The binder covers a surface of exposed strand edges, loops and a hydrophobic helix face on molybdopterin-guanine dinucleotide biosynthesis protein B from unclassified Candidatus Altiarchaeales, or possibly one domain of that protein. Every structure here is predicted, and every statement about binding is inferred from those predictions, with nothing measured.

Target sequence: MIIGVYGEKDSGKTTLVERLVRGLVKKDYRVGTIKHIHYDDFSVDTEGRDTWKHKNSGASIVVSSAPNETAFIFKCGLEFDAILENLDKFDLDIIIVEGYKKENIDKILVGEGKEEPNTIFKYKDNLDDILEYIESNVRKDHVVVRVNNKKIPLSKFPEDMVKNTILGLISSLKGAGGLEEVEVKISV

Starting minibinder: MSEEKASAVIDALAEIFREERIYPRIEVLEHDDDGFFDVIIRIRDLSDEVERRLLDAAERILS

Co-folded model of the target and the binder:
């Protein structure tokens, strides 16, 4: 699921994104964020300090290593759709997009700005309503199957079969009580 | 950097992120309003060991 958050500068967009991320992560959703920044607003270090160590591989990737943050900067020129395709590689349940107000995605307006197409909420005192909407529309994948490092898409019935079979086998093992997460790797 | 190489580097990083349970922040930097973006992957509190793995994975593909 992809959802945008947009509004005027200093309208509280980043605060809403943080509240959404916190609320969803507490419920065990895998949440990613995308923030659109303009060139003039770019900072290598989000905390405003650079212990900059440049690795210039033909100016293709620049790496910033700060005490609390590492940044990989790809000079690649990707379109927004290609960015989203690459984010599927991170096995995320939901992606929250800050600042892409003109993209064809469902979005939340913060503040008094002009309402864009596909606006599904205006943020006010309705955080819980927004979270409930997100939870009812996001499908949390309970099972991820990879074959040769490629994700295999599963519909509900195959997903339930894989889940029940693996949990049935693992739950019979000594020390496998209180299962919250199970990972199985098979080398053939 | 070509889209194919960028995708391959992102694949290698994503595999390490999954193993280490890392959920990165993605930022994009727009080129001259032409609808093309550079990608910035930010990770908080990364250990030196995992950072080196990420760098080595990227270098292997870009070399």
């Amino acid at each position: 699921m992809i959802i945008g958050v947009y509004g005027e500068k200093d309208s509280g967009k980043t605060t809403l994104v943080e509240r959404l991320v916190r609320g969803l992560v507490k419920k065990d959703y895998r949440v990613g964020t995308i923030k659109h920044i303009h060139y003039d607003d770019f900072s290598v270090d989000t905390e405003g300090r650079d212990t900059w160590k440049h690795k210039n591989s033909g100016a293709s990737i620049v790496v910033s290593s700060a005490p609390n943050e590492t940044a990989f900067i790809f000079k690649c020129g990707l379109e927004f759709d290609a960015i989203l395709e690459n984010l599927d590689k991170f096995d995320l349940d939901i992606i929250i997009v800050e600042g892409y107000k003109k993209e064809n995605i469902d979005k939340i307006l913060v503040g008094e700005g002009k309402e864009e197409p596909n606006t599904i909420f205006k943020y006010k005192d309705n955080l819980d309503d927004i979270l409930e909407y997100i939870e009812s529309n996001v499908r949390k994948d309970h099972v991820v199957v990879r074959v040769n490092n490629k994700k295999i898409p599963l519909s509900k019935f195959p997903e339930d079969m894989v889940k029940n079979t693996i949990l049935g086998l693992i739950s019979s093992l000594k020390g496998a009580g209180g299962l919250e997460e199970v990972e199985v790797k098979i080398s053939v | 950097m070509s889209e194919e190489k960028a995708s391959a580097v992102i694949d290698a990083l994503a595999e390490i992120f999954r193993e280490e349970r890392i959920y990165p922040r993605i930022e994009v930097l727009e080129h001259d309003d032409d609808g093309f973006f550079d990608v910035i992957i930010r990770i908080r509190d990364l250990s030196d060991e995992v950072e080196r793995r990420l760098l080595d994975a990227a270098e292997r593909i870009l070399s």

The 63-residue binder has two helices and two strands. Its first strand pairs with the target's backbone around Thr33 and Lys35, and its second with the stretch from Thr70 to Phe74. Its first helix lies against target Phe74, Asn86, Lys89 and Phe90, while its second rests on Phe72. Each mutant is built on the running best, initially this design, and compared with it.

What does Glu15→Arg/Glu59→Asp do to the starting design? It gives a predicted gain, and both substitutions are carried forward. Position 15, in the first helix, only grazes target Asn149 with either side chain. In the second helix, Glu59 brushes target Lys55, whereas the shorter Asp59 hydrogen-bonds to target Ser57. That bond may contribute, but neither substitution is tested alone.

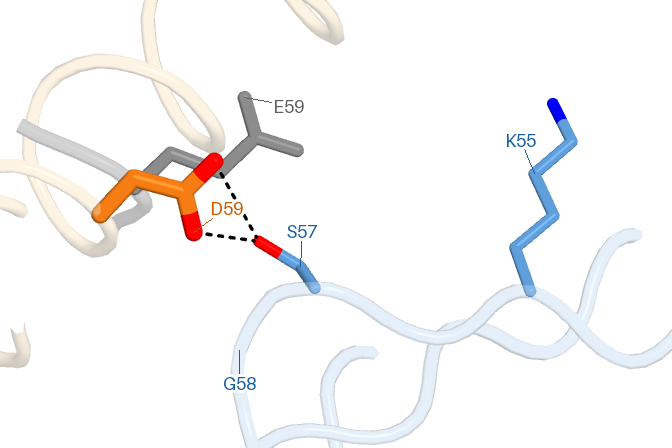
Glu59→Asp near target Lys55, Ser57 and Gly58, with the old side chain in gray, the new one in orange and target residues in blue. These views use one predicted model apiece and draw its polar contacts as dashes; the discussion ignores those that don't recur across predictions.

How does Ala6→Trp/Ile40→Tyr compare? It is far inferior by the score and is dropped. In the first helix, Ala6 touches target Cys76, while Trp6 also reaches Phe74, Leu78, Ile83 and Asn86. Position 40, in the second strand, meets target Ile73 either way. Binder Met1 loses its backbone bond to target Lys75, so the added bulk may disturb the fit despite the wider contact.

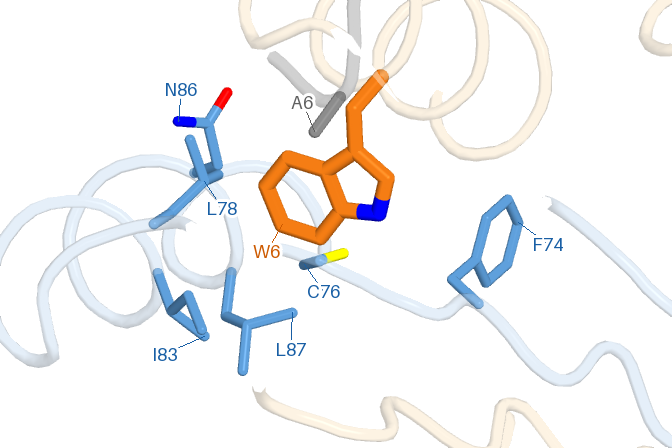
Ala6→Trp among target Phe74, Cys76, Leu78, Ile83 and Asn86.

What follows from Phe36→Val in the second strand? The result is a large predicted loss, so Phe36 stays. Its ring lies across target Lys75, Cys76 and Gly77, but valine reaches only Gly77. A short side chain that branches next to the backbone probably cannot cover this stretch.

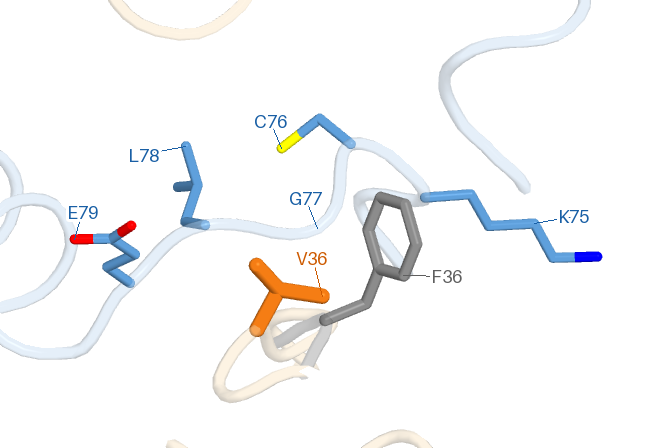
Phe36→Val beside target Lys75, Cys76 and Gly77.

What is the effect of Ile10→Tyr/Leu46→Met? The pair is expected to hurt badly and is discarded. Ile10, in the first helix, fits among target Phe74, Asn86, Lys89 and Phe90, and Leu46, in a loop, rests on target Thr70 and Phe72. The mutant cannot be placed reliably, so its contacts are unknown. A large tyrosine might crowd the helix's site, though methionine could share the blame.

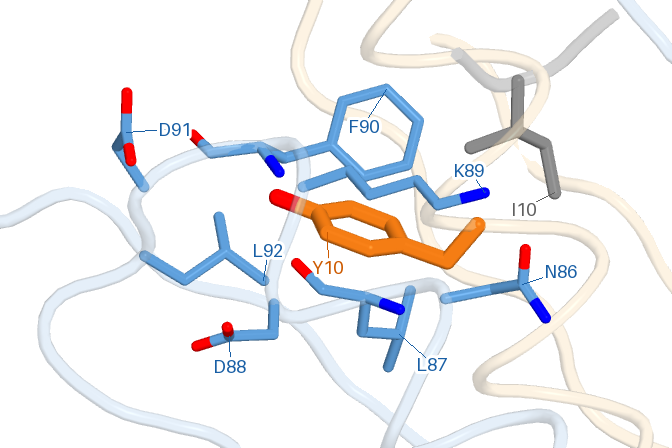
Ile10→Tyr, overlaid on the earlier design's pose, near target Asn86, Lys89 and Phe90.

How does the first strand respond to Ile26→Arg? This is predicted to weaken binding greatly, and isoleucine is retained. Ile26 bonds through its backbone to target Val31 and Thr33 and sets its side chain against target Leu87, Phe90 and Leu92. Arginine yields no trustworthy arrangement of the complex, plausibly because a charge is costly to bury among those hydrophobic residues.

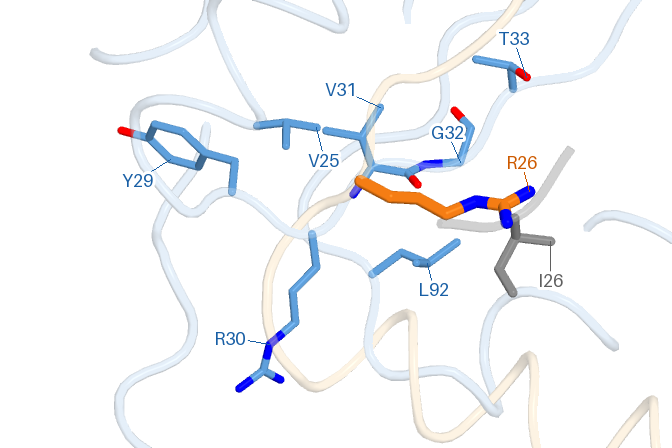
Ile26→Arg, superposed on the earlier design's pose, near target Val31, Thr33 and Leu92.

Where does Arg42→His/Ile43→Leu leave the design? It is predicted to bind much more weakly and is set aside. Both positions lie in the second strand. Leu43 keeps isoleucine's backbone bond to target Thr70 and its contact with Phe72. His42 still touches target Glu69, but a hydrogen bond replaces arginine's salt bridge. The lost charge pair is a reasonable suspect, although binder Arg21 also loses its bridge to target Glu181.

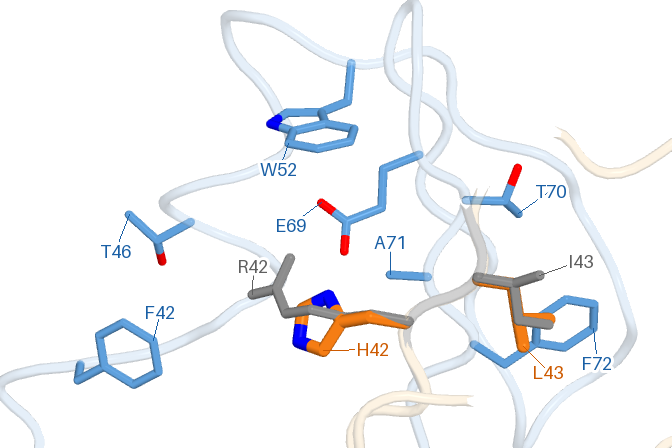
Arg42→His/Ile43→Leu beside target Glu69, Thr70, Ala71 and Phe72.

And what of Phe36→Leu? It is superior by the score and joins the running best. Leucine gives up target Gly77 but keeps Lys75 and Cys76, both of which valine lost. This suggests that the site needs hydrophobic reach without needing a ring. The local contacts do not explain why leucine surpasses phenylalanine.

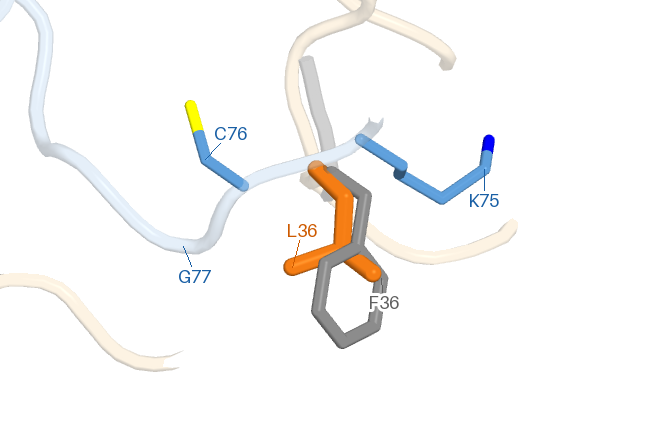
Phe36→Leu next to target Lys75, Cys76 and Gly77.

What does Leu13→Phe do in the first helix? It leaves predicted binding about the same and is not adopted. Leu13 has no consistent target partner, whereas the ring reaches target Ile61 and Phe72. Meanwhile, binder Arg15 loses contact with target Asn149. There seems to be room for a ring, but new contact alone does not ensure a gain.

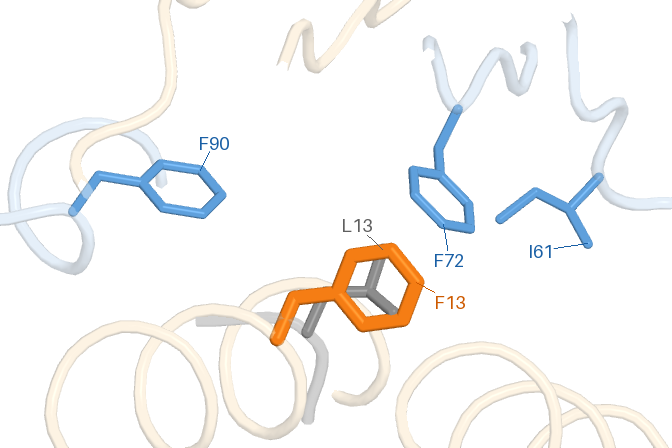
Leu13→Phe near target Ile61, Phe72 and Phe90.

How does Ile26→Glu fare? It brings a large predicted loss and is rejected. Isoleucine's fit against target Leu87, Phe90 and Leu92 again gives way to a complex that cannot be modelled with confidence. Since both signs of charge fare so poorly, this patch probably needs a nonpolar side chain.

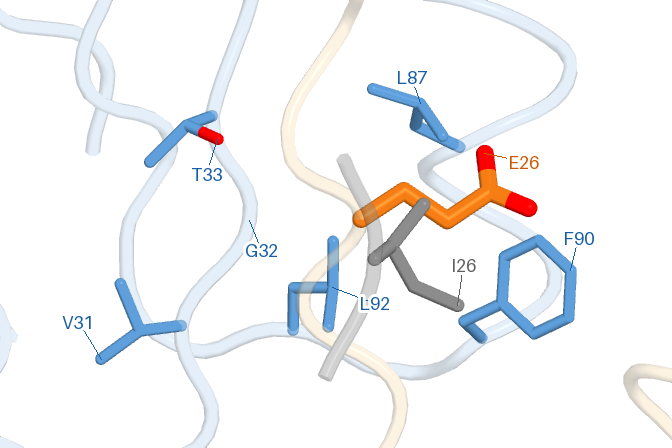
Ile26→Glu, laid over the earlier design's pose, near target Leu87, Phe90 and Leu92.

What happens with Asp38→Met/Ile41→Tyr in the second strand? The pair is predicted to weaken binding sharply and is not kept. Met38 trades aspartate's salt bridge with target Lys75 for contact with target Phe42. Tyr41 keeps the backbone bond to target Phe72 and the contact with Phe90, and adds Phe74. However, binder Ile26 loses target Phe90 and Leu92. Either the missing charge or crowding by the ring could be responsible.

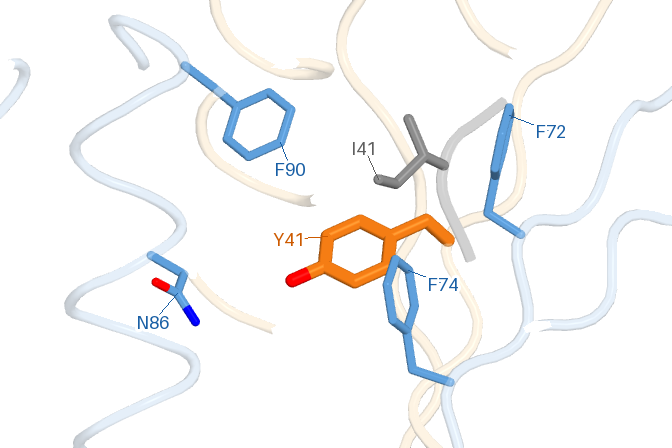
Ile41→Tyr among target Phe72, Phe74, Asn86 and Phe90.

What comes of Arg42→Lys/Glu51→Thr? This mutant is far inferior by the score, so the running best stands. Lys42 touches target Glu69 and Ala71 but, despite its positive charge, does not reproduce the salt bridge. In the second helix, Glu51 forms a salt bridge with target Lys55 and a hydrogen bond with Ser65, while threonine only skims Ser65 and Thr70. The binder also shifts, perhaps because polar anchors are lost at both sites.

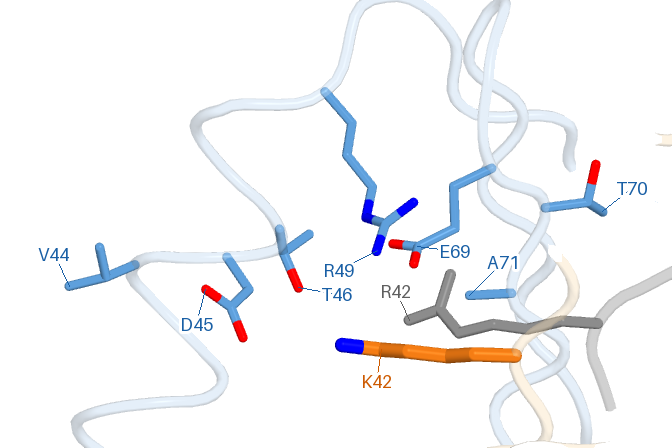
Arg42→Lys near target Glu69, Thr70 and Ala71.

What does Pro24→Asn/Asp38→Glu bring? It is expected to hurt considerably and is dropped. In the loop before the first strand, Pro24 lightly touches target Phe90, whereas Asn24 lies against target Val25. Glu38 forms its salt bridge with target Lys55 in place of Lys75, and binder Ile26 loses target Leu87. Removing a rigid proline may unsettle the strand, but this pair cannot separate the two effects.

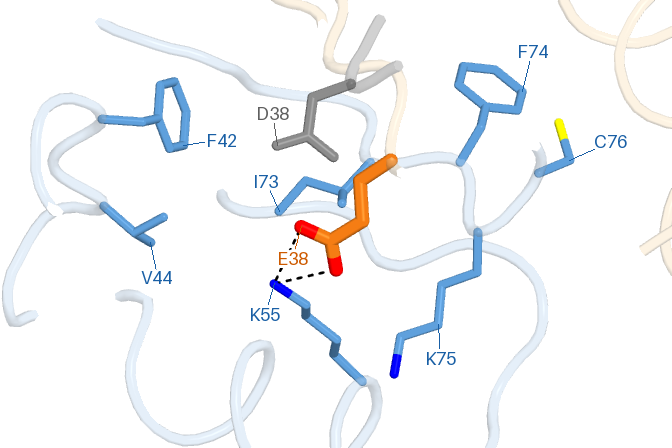
Asp38→Glu near target Lys55, Ile73 and Lys75.

How does the design take Leu29→Glu/Asp32→Glu? It is predicted to bind far more weakly, and neither substitution survives. Leu29, in the first strand, rests on target Ile37 and Phe42. Asp32, in the following loop, hydrogen-bonds to target His36 and His38 and pairs with the backbone of target Ile37. The mutant's placement is too uncertain to show contacts. A charge on the hydrophobic patch or an overlong loop side chain could each be at fault.

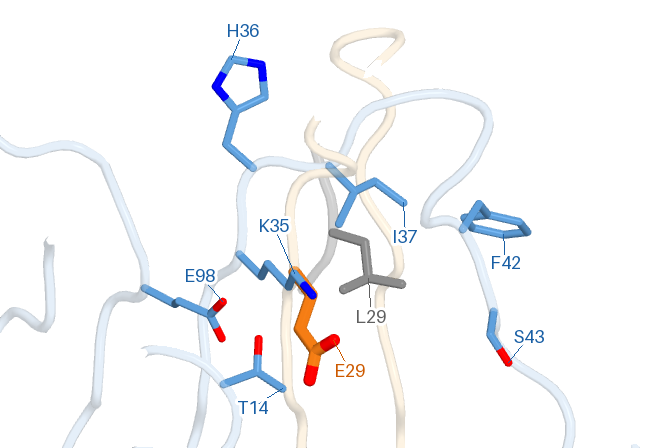
Leu29→Glu, placed on the earlier design's pose, near target His36, Ile37 and Phe42.

What is the outcome of His31→Ile/Ile41→Leu? It is a predicted loss, and the running best is unchanged. At the end of the first strand, His31 lies against target Ile37 and Phe42, but isoleucine leaves them and only brushes target Gly77. Leu41 preserves the contacts with target Phe72 and Phe90 and adds Phe74. Losing histidine's contacts may matter, though the first helix also loses its contacts with target Cys76 and Lys89 at positions 6 and 10.

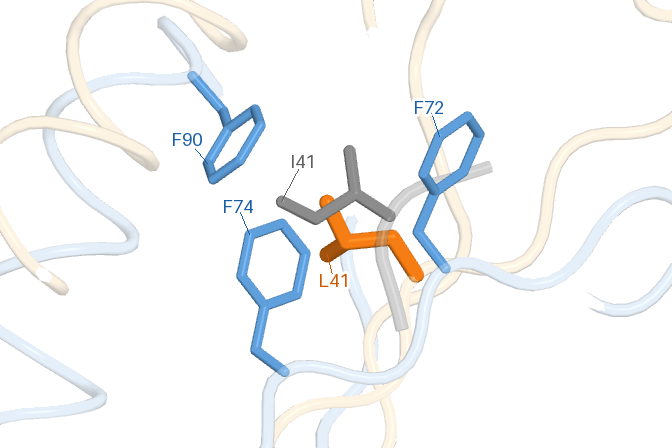
Ile41→Leu among target Phe72, Phe74 and Phe90.

And His31→Glu/Glu51→Val? This pair is expected to hurt a great deal and is discarded. Glu31 gains a salt bridge with target Lys75 but abandons Ile37 and Phe42. Val51 cannot make glutamate's polar links to target Lys55 and Ser65, and just grazes Thr70 and Phe72. Both losses echo earlier mutants, which suggests that the original contacts are useful, although neither position is varied alone.

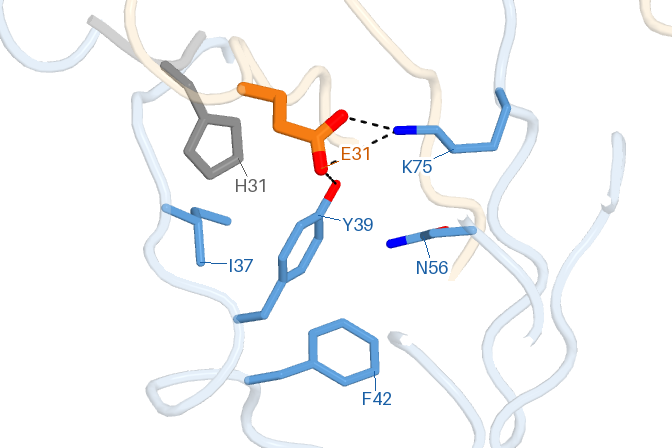
His31→Glu near target Ile37, Phe42 and Lys75.

What does Asp32→Glu/Phe37→Ala do? It produces a large predicted loss and is not taken up. Glu32 gives up aspartate's bonds to target His36, Ile37 and His38, keeping only a faint contact with Tyr39. In the second strand, Ala37 loses the ring's packing on target Leu78 and Ile83, and its backbone bonding moves from Cys76 to Gly77 and Leu78. The binder changes position, plausibly because both ends of this turn lose their hold.

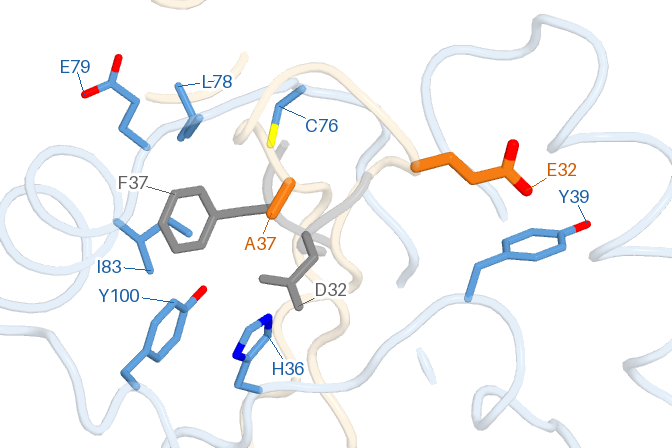
Asp32→Glu/Phe37→Ala near target His36, Tyr39, Leu78 and Ile83.

What is the effect of Arg42→Gly on its own? It is predicted to weaken binding severely, so arginine remains. Glycine makes only glancing contact with target Glu69, Thr70 and Ala71, and its flexibility may also loosen the strand. Histidine, lysine and glycine all lack the salt bridge to Glu69, which supports the inference that this bridge matters.

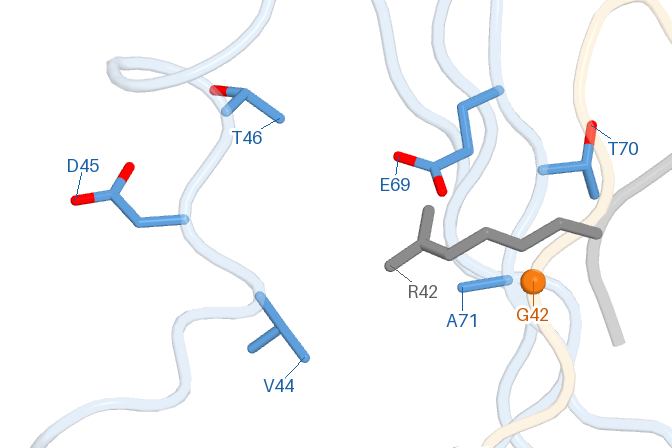
Arg42→Gly beside target Glu69, Thr70 and Ala71.

How does Leu13→Phe/Asp38→Glu compare? It is predicted to bind more tightly and becomes the running best. Phe13 meets target Phe72, where leucine has no stable partner. Glu38 exchanges the salt bridge with target Lys75 for one with Arg49, while lying against Ile73 and Lys75. Because Phe13 alone makes little difference, the gain points to Glu38, at least with Phe13 present. Its poor showing alongside Asn24, where it pairs with target Lys55, suggests that its value depends on context.

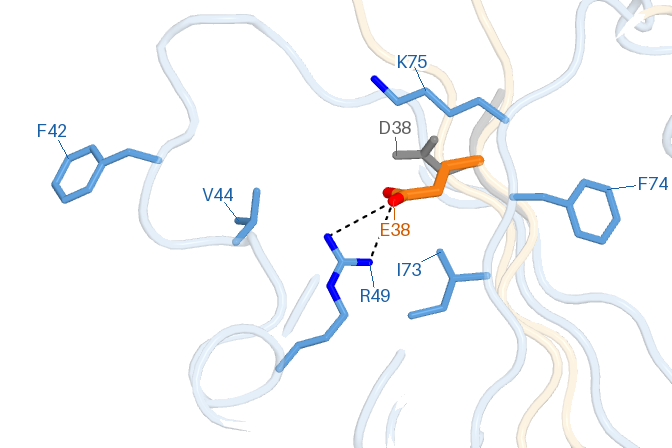
Asp38→Glu near target Arg49, Ile73 and Lys75.

That mutant is the overall best. It carries Leu13→Phe/Glu15→Arg/Phe36→Leu/Asp38→Glu/Glu59→Asp, is far superior to the start by the score, and has a confidently predicted interface.

Final sequence: MSEEKASAVIDAFARIFREERIYPRIEVLEHDDDGLFEVIIRIRDLSDEVERRLLDAADRILS

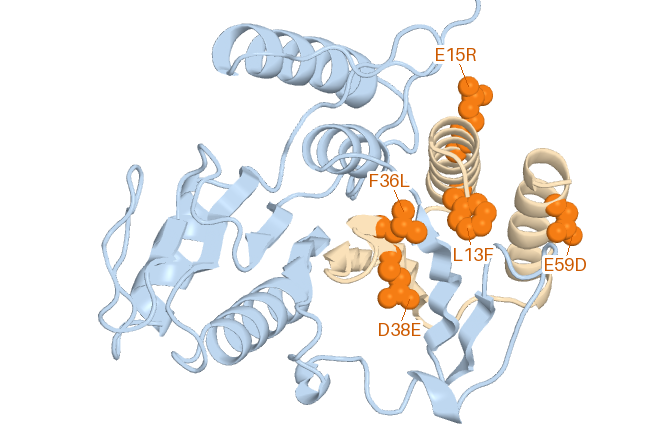
The whole final complex, with the target in pale blue, the binder in pale orange and side chains that differ from the start as orange spheres.

The predictions favor a binder that pairs its backbone with both target strand edges and covers the hydrophobic patches beside them. The clearest side-chain preferences are nonpolar isoleucine at binder position 26, against target Leu87, Phe90 and Leu92; leucine at 36, reaching target Lys75; and arginine at 42, bridging to target Glu69. Glutamate at 38, facing target Arg49, is favored in company with Phe13.

Paired substitutions give less certain support for keeping the binder's hydrophobic Ile10, Leu29, Phe37 and Ile41, along with Pro24, His31, a short Asp32 and an acidic Glu51, and for adopting Arg15 with Asp59. The predictions argue against charge at 26, a short branched residue at 36, losing the salt bridge at 42, and adding bulk merely to touch more of the target.